# Designing a minibinder against ComK

The target is competence protein ComK from Macrococcus, possibly a single domain of it: MIDTVSNDIVFMKRDWNSEGKTEIMLKNGRMITTEIDPEKLLNQTLIYLGSSIKARRTTAKKIFNIKQFIPVVIDSDIGMTFFPLHKQSDYCRYYINSYYFLDYTEQQIIFTNKTRLKISLPEAFVRRQYEKSLSMMDSQRKIREQKINYDF

The starting design is a 69-residue minibinder: GARERKIRFLKEILEHFQDNLEINQENFADFLEDGLSDPKMAADYREDERGIRQHIRDIRRRIRILEAQ

Predicted complex (target, then binder):
């Protein structure tokens, strides 16, 4: 049973309209399911790391001035960040692991493991979400380096 | 049963939208404090809030109907 996320996960999808389970695409190309919501999986992982989704989102808003569609950074050193492609009011939820993002073409995300996910969203929006993820990870690393250098 | 399972699922979704409403309200308050007068962005926050509130009302109604059976 999966209760946290890891870098084995390429993306998570859940459609609340279908009353379906969370669908998880693994890097080996297998799809598994869980009854645990993607945000709960992310939050449980962050709790093990001494944080929370709420804490990460607060930092994003107040420090990085990112207020909408906020990516959830799990591990900035390896590049594991899950970014959403859904609005707060949407029933269909997508969380994409930036580590595996390769390209967006023909309304599909192409991942480095050759998996494809059909997404009917504007290319500029999807690319902006990926770029936010990279920017947040870079900013988080820089803040950590500054704290080490000042011995705080 | 199936009815109880559906009620439990609807309550889970309700909790998520209630959290989303709080997040959207906090984000909108932060937007207004920054002094940005982007009417399109303000409209997006209000539209998203209206959508969330409508979902909350609909989900509560569905729960009431199922509980009354």

The site is made largely of target loops, which present W16, E19, K67, Q68, Q88, S89 and Y91, with R14 on a strand and K61 on a helix. The binder meets it with two helices joined by a loop. Each round makes substitutions in the working design, the best so far. Every structure and outcome here is computed, and none has been measured. Residues belong to the binder unless marked as the target's.

## Round 1: E12W/I52L/R62I

In helix 1, E12 forms a salt bridge with target R14 but lies near the acidic target D37. In helix 2, I52 rests against target Q88 and S89, while R62 has no lasting contact.

The variant comes out far behind in the prediction and cannot be placed reliably on the target. A bulky tryptophan or a differently branched leucine may fit poorly, but the cause is unresolved.

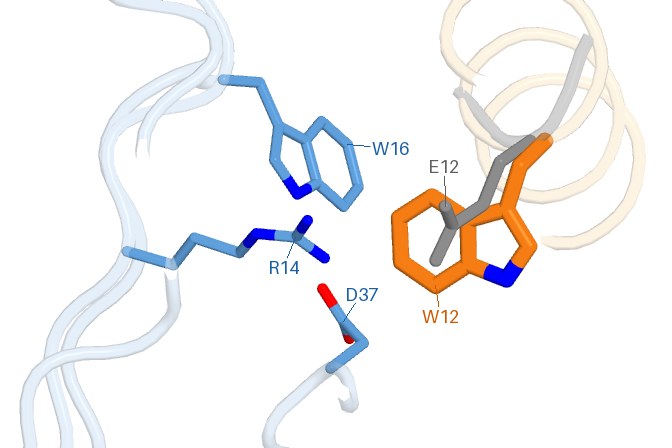
E12W overlaid on the earlier pose near target R14, W16 and D37, with the old side chain gray, the new one orange and target residues blue. These views use one predicted model apiece and draw its polar contacts as dashes; only those that persist from model to model count as bonds in the text.

## Round 2: I13A/N20E/P39F

In helix 1, I13 touches target W16 and N20 hydrogen-bonds to target Q88. P39, in the loop, has no steady partner.

This set comes out ahead in the prediction and becomes the working design. E20 still hydrogen-bonds to target Q88 and adds a salt bridge with target R93, which plausibly outweighs the nearby negative charge of target E39. H16 now reaches target R93 too. A13 still touches target W16, and F39 makes no steady contact.

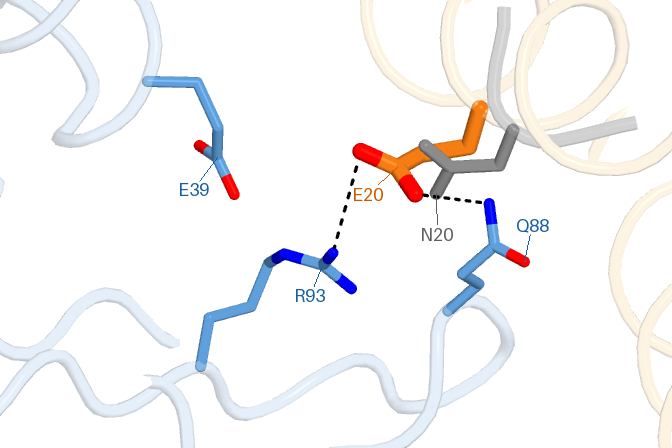
N20E with target E39, Q88 and R93.

## Round 3: K6L/N27Q/I52R

K6, early in helix 1, pairs with target E19. Farther along, N27 hydrogen-bonds to target K61, and I52 sits against target Q88 and S89.

The prediction puts the variant far behind, with no dependable binding position. Leucine cannot form a salt bridge, glutamine lengthens a hydrogen-bonding side chain, and arginine puts charge into a close contact. Any of these could be responsible.

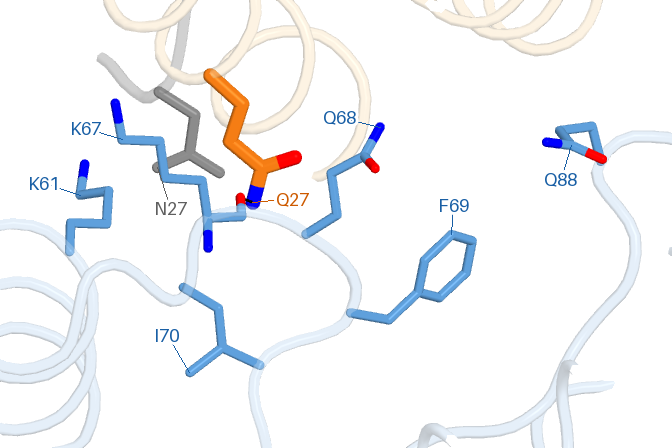
N27Q with target K61, K67, Q68, F69, I70 and Q88.

## Round 4: F9R/D34G/H55R

F9 in helix 1 lies against target W16, S18 and E19, and D34 pairs with target K67. H55 in helix 2 hydrogen-bonds to target Y91 and the backbone of target S89.

The result falls far behind in the prediction, and its placement is uncertain. Two rings give way to flexible arginines, while glycine removes a charge and may loosen the helix.

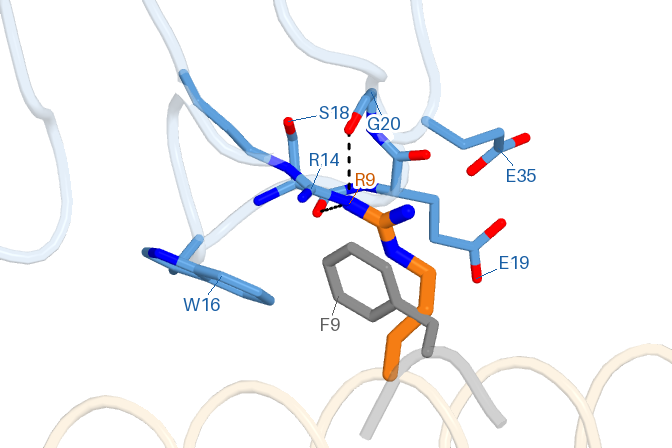
F9R with target R14, W16, S18, E19, G20 and E35.

## Round 5: K6R/I23E/M41T

K6 has its salt bridge to target E19, I23 in helix 1 grazes target R57 and Q88, and M41 in the loop touches target Q68.

Together they come out far behind in the prediction. R6 keeps the bridge, but E23 and T41 find no steady partners, and N27 and D30 lose their bonds to target K61. The new charge at 23 may disturb this stretch of helix.

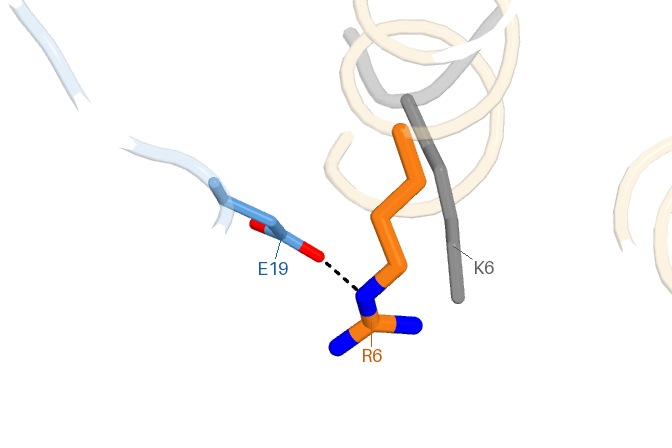
K6R beside target E19.

## Round 6: F9R/N27D/D30Q

F9 covers target W16, S18 and E19. N27 and D30, a helical turn apart, hold target K61 by a hydrogen bond and a salt bridge.

This variant lands far behind in the prediction, without a trustworthy pose. F9R is shared with round 4, which casts suspicion on losing the ring, although D30Q also removes a charge pair.

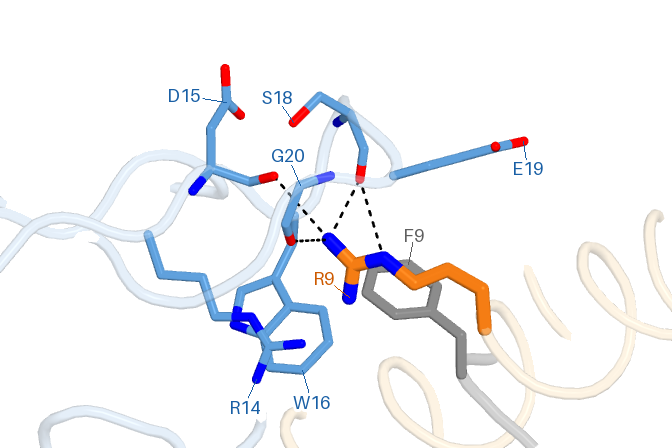
F9R with target R14, D15, W16, S18, E19 and G20.

## Round 7: N27D/L36H/K40Y

N27 hydrogen-bonds to target K61. The binder's loop residues L36 and K40 have no steady contacts.

The variant comes out ahead in the prediction, and all three substitutions carry forward. D27 forms salt bridges with target R57 and K61, D34 gains one with target K62, and H36 and Y40 have no steady partners. Aspartate has nearly the shape of asparagine but adds a charge suited to this basic patch, the likeliest source of the gain. N27D alone therefore seems an unlikely explanation for round 6.

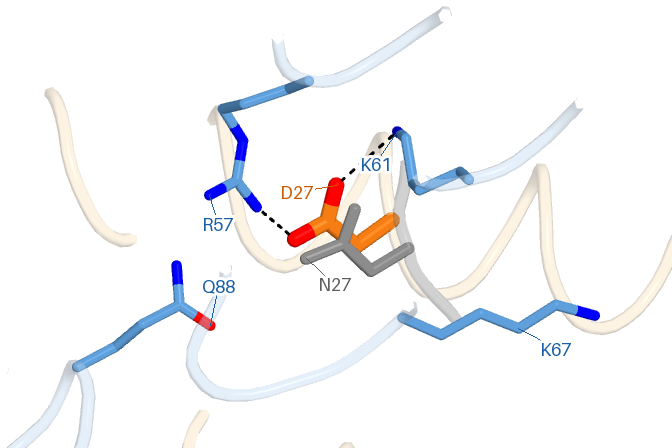
N27D with target R57, K61, K67 and Q88.

## Round 8: E26I/D27E/E33N

Along helix 1, E26 pairs with target K54, D27 pairs with target R57 and K61, and E33 has no lasting contact.

The prediction leaves this set far behind. I26 only brushes target K54, and E27 keeps the bridge to target R57 but merely touches target K61. The salt bridges of K6, D30 and D34 also disappear. Glutamate's extra carbon may shift the whole network despite conserving charge.

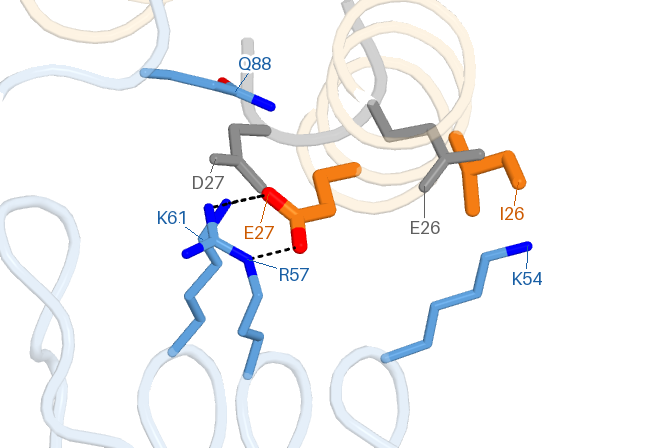
D27E and E26I with target K54, R57, K61 and Q88.

## Round 9: N24R/E26S/D34R

N24 in helix 1 grazes target Q88. E26 pairs with target K54, and D34 with target K62 and K67.

The variant comes out far behind in the prediction, with no settled position. Removing two acids and adding two arginines probably sets up repulsion with the target's lysines.

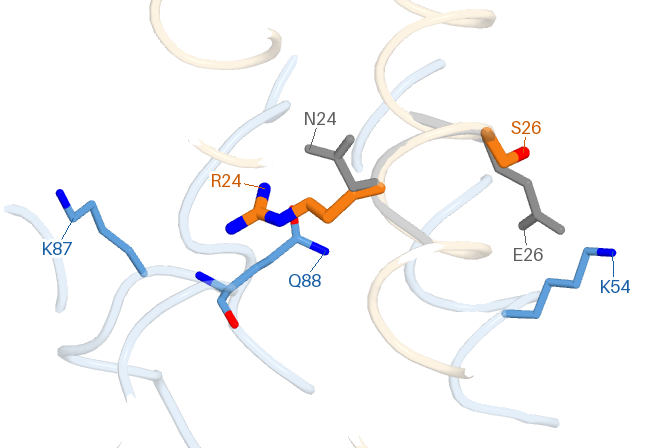
N24R and E26S overlaid on the earlier pose, with target K54, K87 and Q88.

## Round 10: F9D/F17M/M41H

F9 and F17 in helix 1 both touch target W16, with F17 also reaching target Y91. M41 lies against target K67 and Q68.

This combination comes out behind in the prediction. D9 sits near the like-charged target E35, M17 and H41 lack steady contacts, and K6 and E12 lose their salt bridges. Stripping aromatic rings from around target W16 is a likely cost, consistent with both F9R variants.

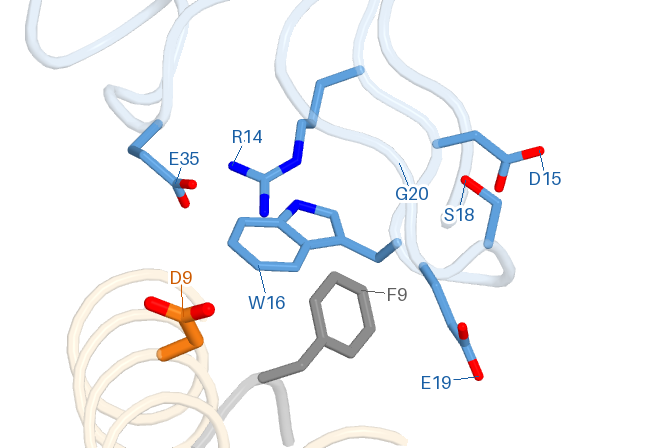
F9D with target R14, D15, W16, S18, E19, G20 and E35.

## Round 11: E12D/N24L/E26I

E12 pairs with target R14, touches target W16 and lies near target E35. N24 brushes target Q88, and E26 pairs with target K54.

The prediction is about level, so the working design stays. D12 still touches target W16, and L24 settles against target Q88. The bridges from 12 and 26 vanish, although E22 takes over target K54. Those bridges appear dispensable or replaceable, which points toward D27E rather than E26I in round 8.

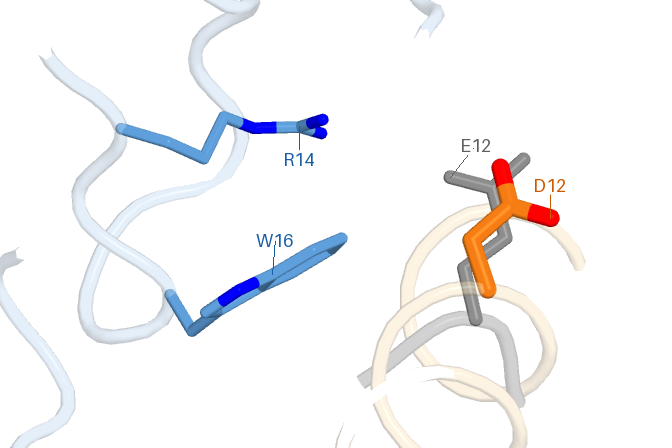
E12D with target R14 and W16.

## Round 12: D30G/I52V/H55M

D30 pairs with target K61. In helix 2, I52 touches target Q88 and S89, and H55 hydrogen-bonds to target S89 and Y91.

Here the design comes out far behind in the prediction. V52 keeps the same partners, but G30 loses its bridge and M55 touches target S89 and Y91 without hydrogen bonds. D48 also loses its bond to target S89. Simple contact apparently cannot replace these polar interactions, and glycine may weaken the helix.

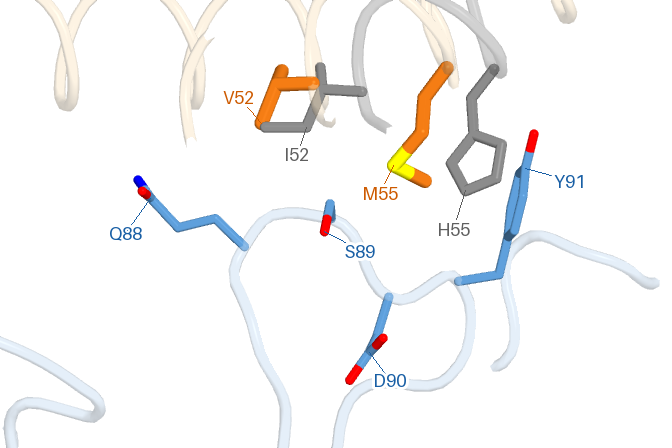
H55M and I52V with target Q88, S89, D90 and Y91.

## Round 13: E12S/E20L/I59T

E12 contacts target R14 and W16, E20 bonds to target Q88 and R93, and I59 in helix 2 grazes target Y91.

The set finishes far behind in the prediction. S12 scarcely reaches target W16, T59 has no steady contact, and L20 touches target R93 without pairing with it. Since round 11 tolerates losing the bridge at 12, the lost carboxylate at 20 is the stronger suspect.

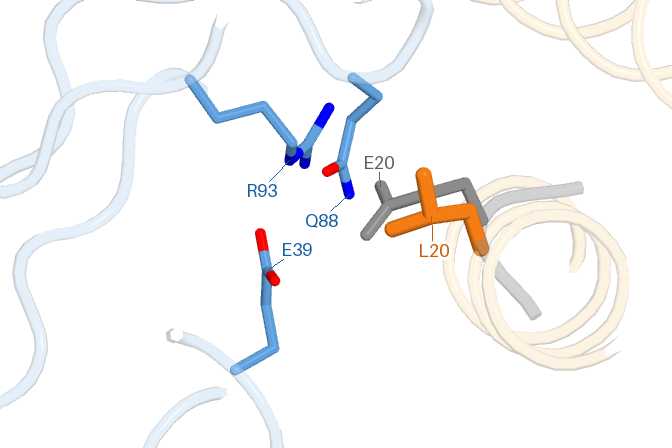
E20L with target E39, Q88 and R93.

## Round 14: E20M/E47R/D48K

E20 bonds to target Q88 and R93. In helix 2, E47 brushes target K87 and D48 hydrogen-bonds to target S89.

The prediction places the variant far behind. M20 keeps only a simple contact with target Q88, R47 has no steady partner, and K48 loses the hydrogen bond. The result fits a preference for an acid at 20, though the two charge reversals near target K87 could matter as much.

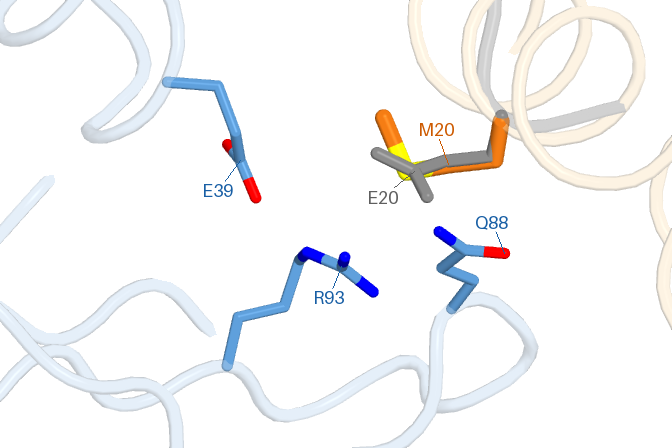
E20M with target E39, Q88 and R93.

## Round 15: H16D/I23M/I59V

H16 in helix 1 hydrogen-bonds to target W16 and lies against both it and target R93. I23 lightly touches target R57 and Q88, and I59 grazes target Y91.

The variant drops far behind in the prediction and has no reliable placement. H16D is the most drastic substitution, replacing a ring with a negative charge near target D37 and E39, so it is the likeliest cause.

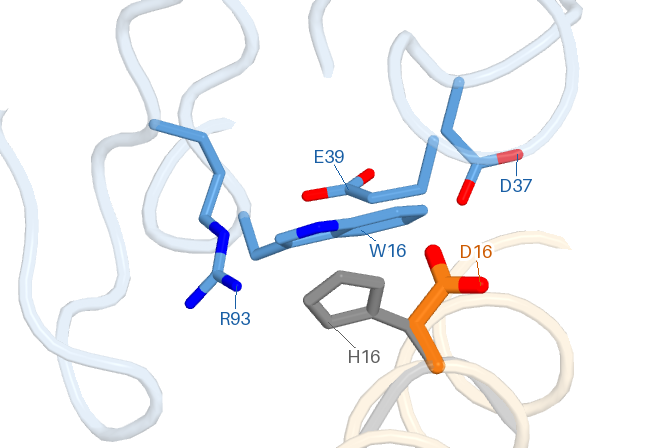
H16D overlaid on the earlier pose, with target W16, D37, E39 and R93.

## Round 16: K6R/M41S/G51I

K6 pairs with target E19, M41 touches target K67 and Q68, and G51 in helix 2 is only just in contact with target S89.

This set comes out ahead in the prediction and becomes the working design. R6 keeps the bridge, S41 has no steady contact, and I51 rests against target S89. N24 and D27 gain hydrogen bonds to target Q88, while E20 loses its own and E12 and E26 lose their bridges.

Isoleucine may help by filling space and steadying the helix. Both K6R and loss of contact at 41 are tolerated here, strengthening the suspicion of I23E in round 5.

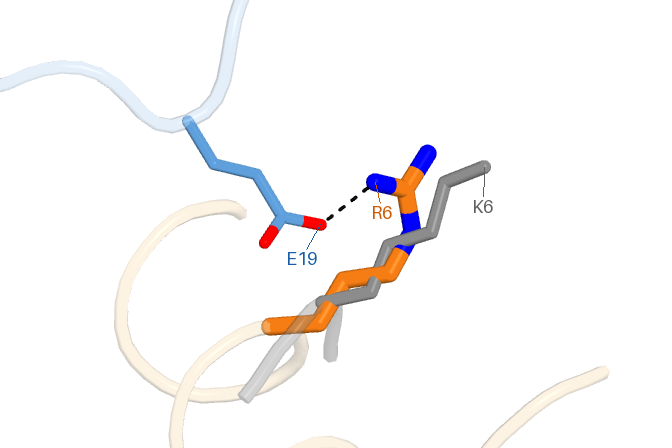
K6R next to target E19.

## Round 17: E33A/S41N/Q54E

E33 in helix 1, S41 in the loop and Q54 in helix 2 all lack steady target contacts.

The variant comes out roughly even in the prediction and is not carried forward. None of the new residues engages the target steadily, which probably explains the indifference.

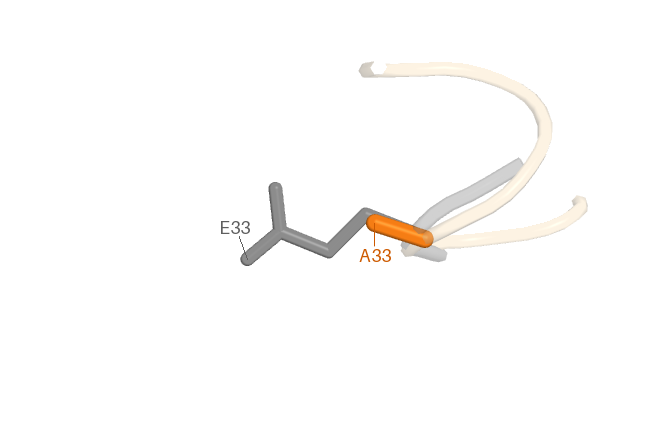
E33A, with no target residue close enough to be drawn.

## The final design and what the target favors

The best design comes from round 16 and stands far ahead of the start in the prediction, with a confidently modelled interface: GARERRIRFLKEALEHFQDELEINQEDFADFLEDGHSDFYSAADYREDERIIRQHIRDIRRRIRILEAQ

It carries K6R/I13A/N20E/N27D/L36H/P39F/K40Y/M41S/G51I. Its loop now joins the interface: D38 pairs with target R128 and K132, F39 lies against target F69, F125 and R128, and Y40 touches target Q68 and F69.

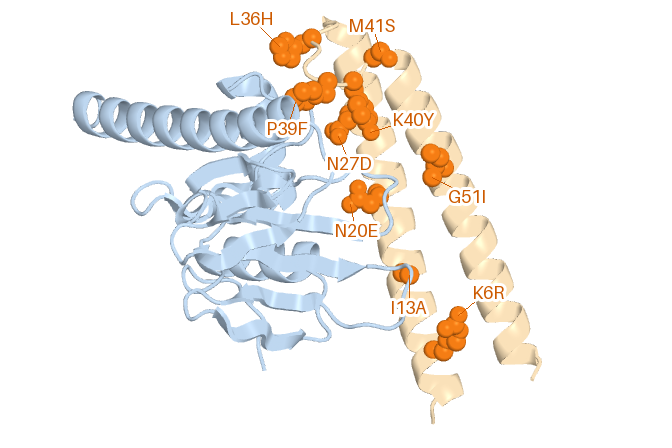
The final complex, with the target pale blue, the binder pale orange and side chains that differ from the start as orange spheres.

Because substitutions come in groups, preferences at single positions are inferences. The predictions favor rings at binder positions 9, 16 and 17 around target W16, and a positive residue at 6 for target E19. They favor acids facing the target's basic residues: glutamate at 20 for target R93, the shorter aspartate at 27 for target R57 and K61, and aspartates at 30 and 34 for target K61 and K67.

Along target Q88, S89 and Y91, the favored arrangement combines isoleucines at 51 and 52 with hydrogen bonds from D48 and H55. Aromatic residues at 39 and 40 suit the modelled surface around target F69.

Positions 26, 33, 41 and 54 appear more forgiving, as does shortening the acid at 12. The predictions argue against replacing the interface rings with charged residues, trading polar anchors for hydrophobic side chains or glycine, and bringing positive charge toward the target's lysine-rich surface.